Substitutions in a nanobody against a SnoaL-like domain protein

The target is a bacterial SnoaL-like domain protein: MNDSDRKQIETLYGRMYKALIEKDSAVLDEVYADNFVLVHMTGLHQSKPVYIRAIMDGTLNYYKAEVQQLDCQVKDSEATFVGRSRVEAAVFGGGRHTWPLQLSFRLRKENGEWKFVHAEASTY

The starting nanobody, numbered sequentially along its chain, is: EVQLVESGGGLVQPGGSLTLSCAASGFTSSSSFMAWYRQAPGKKRELVAYIIAAGRTYYMDSVKGRFTISRDNAKNSVYLQMNSLRAEDTAVYYCAKFVGIYVGGGPTGRYYWGQGTLVTVSS

This is the structural model for those sequences.
Amino acid sequence: MNDSDRKQIETLYGRMYKALIEKDSAVLDEVYADNFVLVHMTGLHQSKPVYIRAIMDGTLNYYKAEVQQLDCQVKDSEATFVGRSRVEAAVFGGGRHTWPLQLSFRLRKENGEWKFVHAEASTY
Amino acid sequence: EVQLVESGGGLVQPGGSLTLSCAASGFTSSSSFMAWYRQAPGKKRELVAYIIAAGRTYYMDSVKGRFTISRDNAKNSVYLQMNSLRAEDTAVYYCAKFVGIYVGGGPTGRYYWGQGTLVTVSS
Repeated sequence: MNDSDRKQIETLYGRMYKALIEKDSAVLDEVYADNFVLVHMTGLHQSKPVYIRAIMDGTLNYYKAEVQQLDCQVKDSEATFVGRSRVEAAVFGGGRHTWPLQLSFRLRKENGEWKFVHAEASTY
Repeated sequence: EVQLVESGGGLVQPGGSLTLSCAASGFTSSSSFMAWYRQAPGKKRELVAYIIAAGRTYYMDSVKGRFTISRDNAKNSVYLQMNSLRAEDTAVYYCAKFVGIYVGGGPTGRYYWGQGTLVTVSS
């Protein structure tokens, strides 16, 4: 297993939340693979362009993320990563709440860079 | 017109039990995410429990082992069984339902909320 890969993925997770909070679409475009899909805890599936647009237009708002637990398994150019964070968000008109948010990711290394390919949201 | 109606709130002594009900009407889909939230005086609204169509549930730490969420899809209803009630459980309890919708930018969603039912735990 490669400790460098794990650190890169953990850094990518942190960059993702910073970009979500700051609504930095350039960084979001960089961290997600072109075929990225997010499955919301409600079962709603959003493709990368739909998800980023929802962040940029205020449908999805993130205010704070505090990391609680990380788990990463790397095999060759693929990885699974589970991030558990306390996330303050206001999504889909539901008001501002703090979520014990688990994101279960699948990643692939593309041209030497790790990218999120799939994420499933739940609570822990 | 869609509607969520909570019932079953009331005054109960510490250690007591109460069952909250939420009837959903006017929705075109019976499957989805349904949840109970609560808001105590002077506090922010917080997620208490949810249940998804596959039957998976979640409970906030302070209610695990005491509260049980369940649903009856035939009645479009969700329930919250509250046992071993404590003073800190005093709050207005809100039912919530998430509904997927399609708009010009692709699939998205919306939460619908009931008006709330008051639970008071007092000796």

Nothing here is measured in a lab: all structures and effects on binding are a model's predictions.

1. Does changing the binder's tyrosine 50 to asparagine hurt binding? Yes, predicted binding suffers badly. In the starting design, this CDR2 tyrosine lies against the target's Thr123 and hydrogen-bonds to it. Asparagine is probably too short to do the same, though the model finds no reliable placement for the variant.

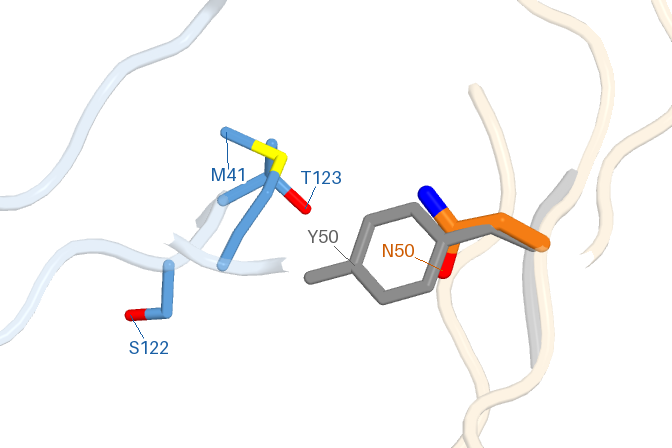
Tyrosine 50 to asparagine, overlaid on the earlier pose near target Met41, Ser122 and Thr123, with the old side chain gray, the new orange and target residues blue. Dashes in these pictures mark polar contacts in a single prediction; a bond that most other predictions lack is treated as absent in the text.

2. Is the nanobody a worse binder with tyrosine 111 changed to isoleucine? Yes, it is predicted to bind far worse. Tyr111 in CDR3 rests on the target's Phe92 and Gly94 and shares a backbone hydrogen bond with Phe92. The variant's pose is uncertain, but a flat ring may fit this loop better than a branched side chain.

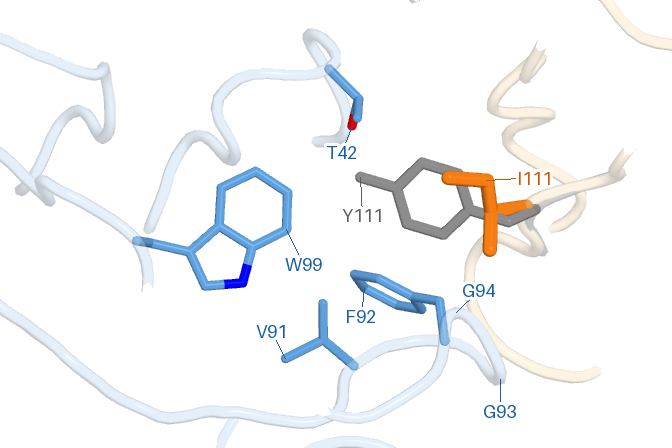
Tyrosine 111 to isoleucine, overlaid on the earlier pose near target Phe92 and Gly94.

3. True or false: changing threonine 108 to leucine loosens binding. True, and by a wide predicted margin. This CDR3 threonine only grazes the target's Leu44, Gln46, Thr59 and Phe92, and the leucine design has no dependable pose. Such faint contacts do not explain the loss.

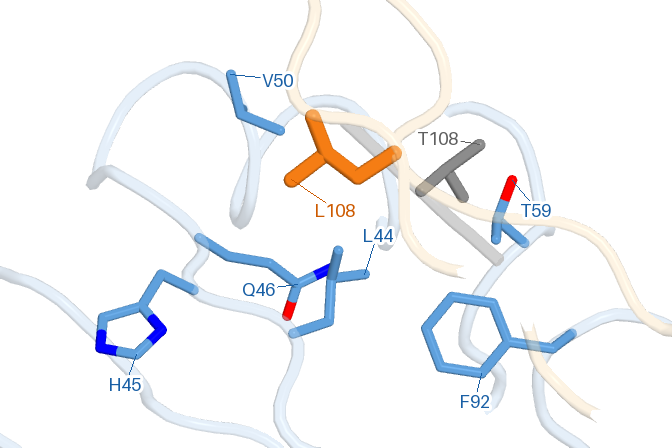
Threonine 108 to leucine, with target Leu44, Gln46, Thr59 and Phe92.

4. Is glycine 106 to aspartate worth making for tighter binding? Likely yes, as predicted binding improves. Glycine at this CDR3 position hardly reaches the target's Val50, whereas aspartate sits against it and forms a salt bridge with the target's Arg53. Pairing with that positive charge on the helix plausibly explains the gain. This design becomes the running best.

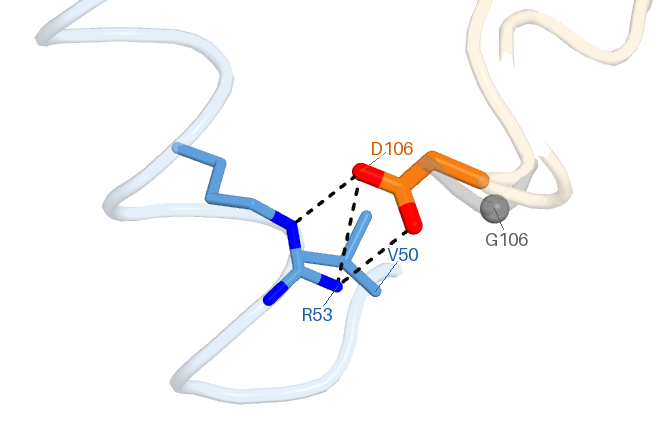
Glycine 106 to aspartate, with target Val50 and Arg53.

5. Can glycine 100 to isoleucine be regarded as beneficial? Yes, the model favors it. Gly100 in CDR3 makes no consistent contact, while isoleucine reaches the target's Leu44, probably shielding both hydrophobic side chains from water. Ile100 joins Asp106 in the running best.

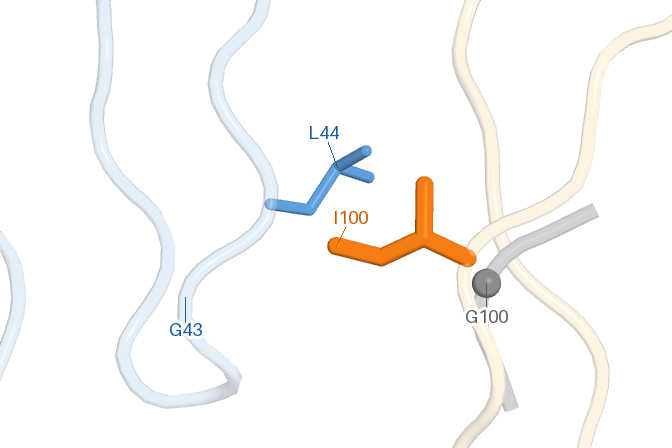
Glycine 100 to isoleucine, with target Gly43 and Leu44.

6. Is phenylalanine 33 to tryptophan beneficial, detrimental or neutral? Neutral, by prediction. Phe33 in CDR1 touches Met41 and Thr42 in a target loop, and tryptophan keeps only the Thr42 contact. The larger ring brings no evident advantage, so phenylalanine stays.

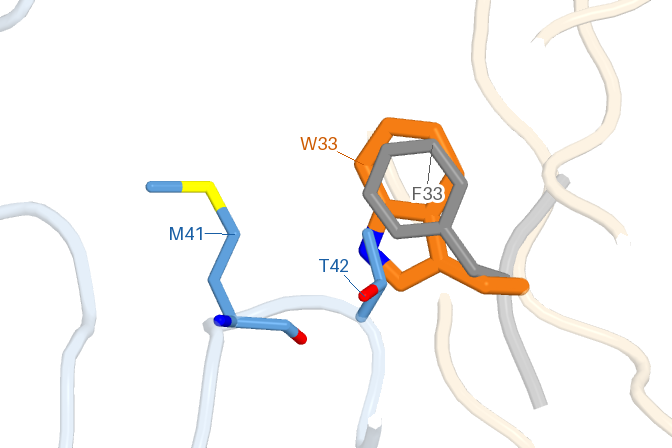
Phenylalanine 33 to tryptophan, with target Met41 and Thr42.

7. Would glycine 109 to leucine harm binding? Yes, the predicted harm is large. Gly109 in CDR3 just brushes the target's Leu44 and Phe92; leucine presses against both, plus His40 and Thr42. However, the binder's Phe98 loses Leu44 and Phe92, and its Pro107 gains contact with Leu44 but loses a backbone hydrogen bond to the target's Gln46. Leucine seems to win its contacts by crowding out existing ones.

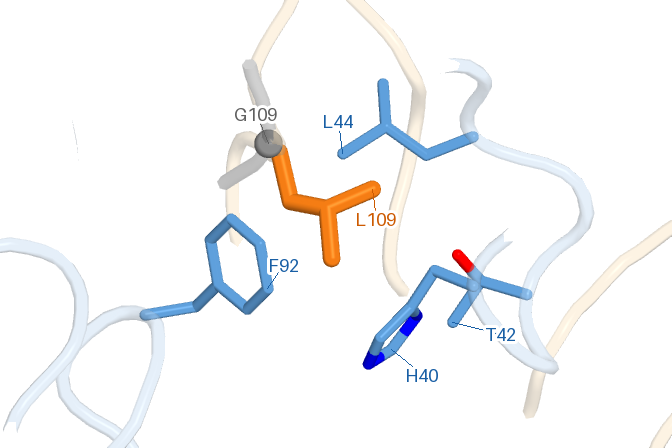
Glycine 109 to leucine, with target His40, Thr42, Leu44 and Phe92.

8. Does arginine 56 to leucine give a worse binder than the running best? Yes, a much worse one in the model. Arg56 in CDR2 skims the target's Ser122 and Thr123. With leucine, the nanobody shifts and this position meets the target's Asp57. The binder's Phe33 and Tyr50 both lose target Met41, and its Tyr58 loses Thr123, so the cost may come from the repositioning.

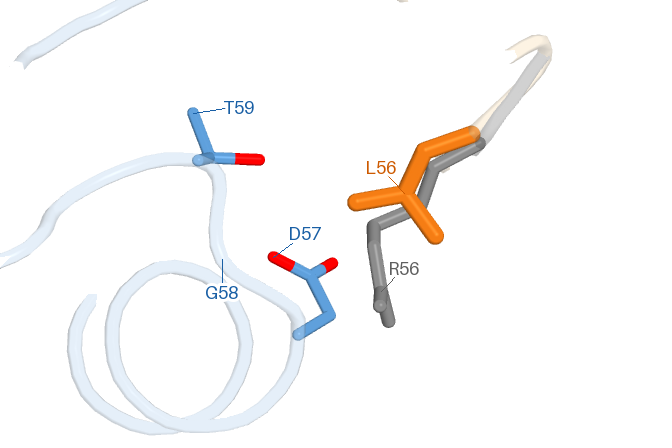
Arginine 56 to leucine, with the old binder overlaid on the new pose near target Asp57, Gly58 and Thr59.

9. True or false: the proline 107 to threonine design binds less tightly than the running best. True, it is expected to bind far less tightly. Pro107 in CDR3 leans on the target's Val50 and hydrogen-bonds through its backbone to Gln46. Threonine trades these for a hydrogen bond to the backbone of target His45. Elsewhere, the binder's Ile100 gains target Gly43 and its Phe33 loses target Met41. Proline's rigidity may hold the loop in a shape that fits.

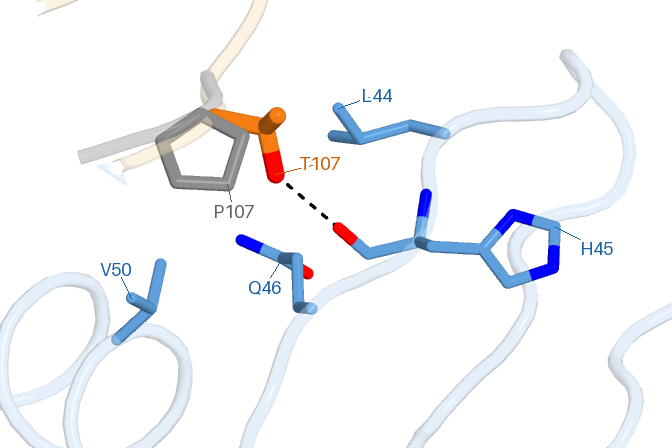
Proline 107 to threonine, with target His45, Gln46 and Val50.

10. If tighter binding is the goal, is isoleucine 52 to asparagine worth synthesizing? Likely yes, since the predicted gain is large. Both residues at this CDR2 position make only glancing contact with the target's Met41. The difference appears at the binder's Tyr58, which now settles against the target's His97 and Trp99, suggesting an indirect effect. Asn52 is carried forward with Ile100 and Asp106.

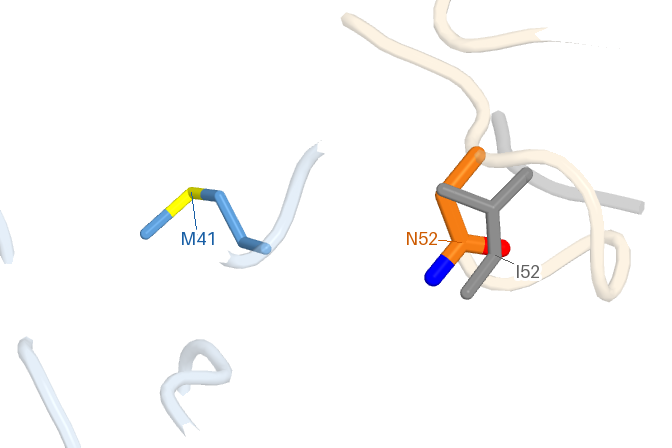
Isoleucine 52 to asparagine, with target Met41.

11. Does phenylalanine 98 to asparagine help the nanobody engage its target? No, it is predicted to be detrimental. Phe98 in CDR3 spans the target's Thr42, Leu44 and Phe92, while asparagine reaches only Thr42. The binder's Tyr37 also loses its hydrogen bond to the backbone of target Gly94, and its Tyr58 loses target Trp99. A small polar group appears ill suited to this largely hydrophobic patch.

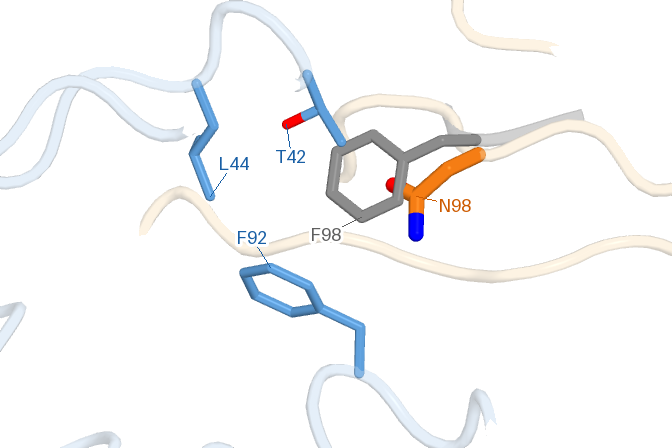
Phenylalanine 98 to asparagine, with target Thr42, Leu44 and Phe92.

12. Which describes phenylalanine 98 to methionine: beneficial, detrimental or neutral? Strongly detrimental, according to the model. Methionine likewise keeps only target Thr42. The binder's Tyr111 regains its backbone bond with target Phe92, but Tyr37 loses its bond to target Gly94 and Tyr58 lets go of target His97. Hydrophobicity alone seems insufficient, and the ring's shape probably matters.

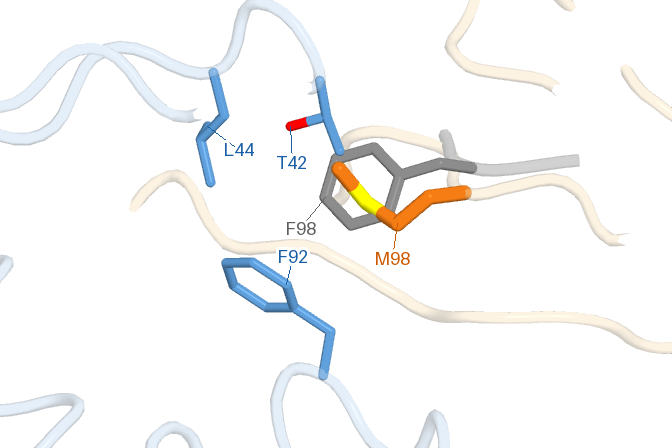
Phenylalanine 98 to methionine, with target Thr42, Leu44 and Phe92.

13. Does aspartate 106 to tryptophan hurt binding? Yes, computed binding falls sharply. Tryptophan spreads over the target's Pro49, Val50 and Arg53 but cannot form aspartate's salt bridge. Although the binder's Lys44 pairs with target Glu88, its Tyr37 and Tyr58 lose hydrogen bonds and its Tyr50 loses target Trp99. Taken with the glycine result, this suggests that charge counts for more than bulk here.

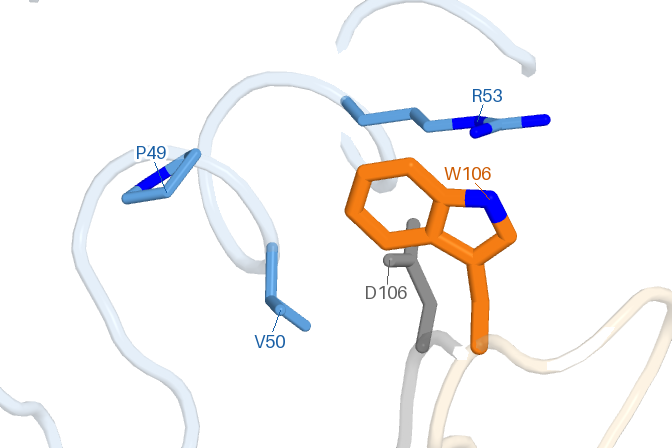
Aspartate 106 to tryptophan, with target Pro49, Val50 and Arg53.

14. With Asn52 now in place, does phenylalanine 33 to tryptophan make a worse binder? Yes, this time it is predicted to bind worse. Tryptophan again keeps the target's Thr42 and gives up Met41. These contacts do not explain why a previously neutral substitution now carries a cost.

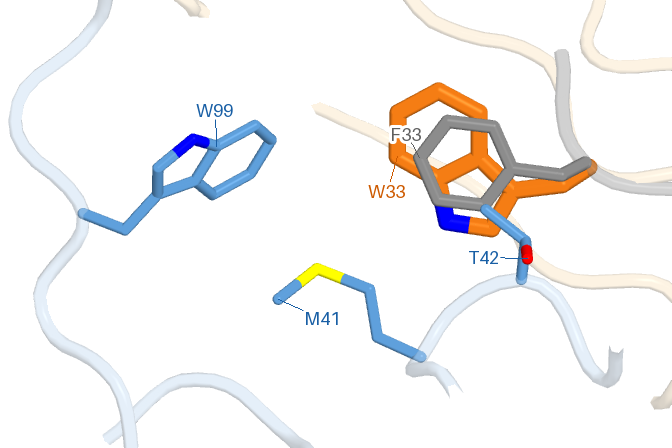
Phenylalanine 33 to tryptophan, with target Met41, Thr42 and Trp99.

15. True or false: tyrosine 58 to valine weakens binding. True, modelled binding is weaker. Tyr58 in CDR2 hydrogen-bonds to the target's His97 and lies against His97, Trp99, Pro100 and Thr123, whereas valine merely grazes Thr123. The binder's framework contacts rearrange: Tyr37 and Arg45 take up His97, while Tyr37 loses its bond to target Gly94 and Leu47 loses His97 and Trp99. Valine has no hydroxyl and is probably too small to cover this strand surface.

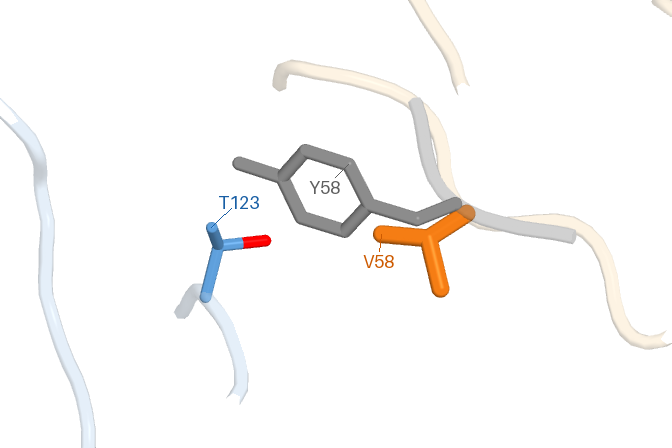
Tyrosine 58 to valine, with the old binder overlaid on the new pose near target Thr123.

The best design overall is design 10, which combines isoleucine 52 to asparagine, glycine 100 to isoleucine and glycine 106 to aspartate. It is predicted to bind far better than the start, and its interface is modelled with confidence.

Its sequence is: EVQLVESGGGLVQPGGSLTLSCAASGFTSSSSFMAWYRQAPGKKRELVAYINAAGRTYYMDSVKGRFTISRDNAKNSVYLQMNSLRAEDTAVYYCAKFVIIYVGGDPTGRYYWGQGTLVTVSS

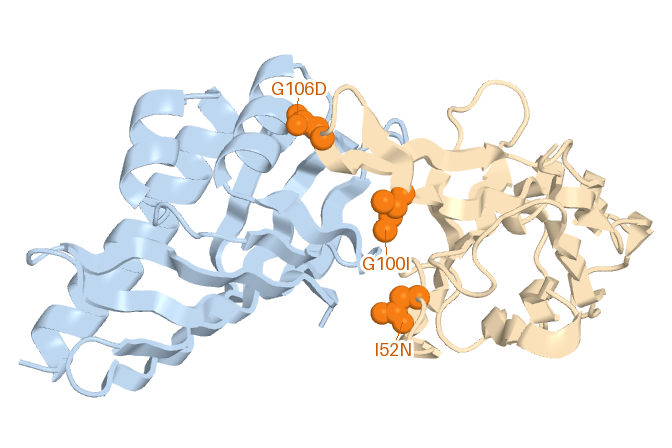
The final complex, with the target pale blue, the binder pale orange and the side chains that differ from the start as orange spheres.

The predictions favor a binder built around aromatic side chains. Phe98 covers the target's Thr42, Leu44 and Phe92, and Tyr111 rests on the target's Phe92 and Gly94. Tyr50 and Tyr58 supply both rings and hydrogen bonds to the target surface around His97, Trp99 and Thr123, with framework Tyr37 and Leu47 making further contacts. Against the target's Met41 and Thr42, phenylalanine is a safer choice than tryptophan at binder position 33.

Around that core, the model favors a hydrophobic side chain at 100 for target Leu44, a negative charge at 106 for target Arg53, proline at 107 and asparagine at 52. It argues against removing the aromatic rings, trading the salt bridge for bulk, or putting leucine at binder positions 56, 108 or 109. Those three positions scarcely contact the target, yet leucine at any of them brings a large predicted loss.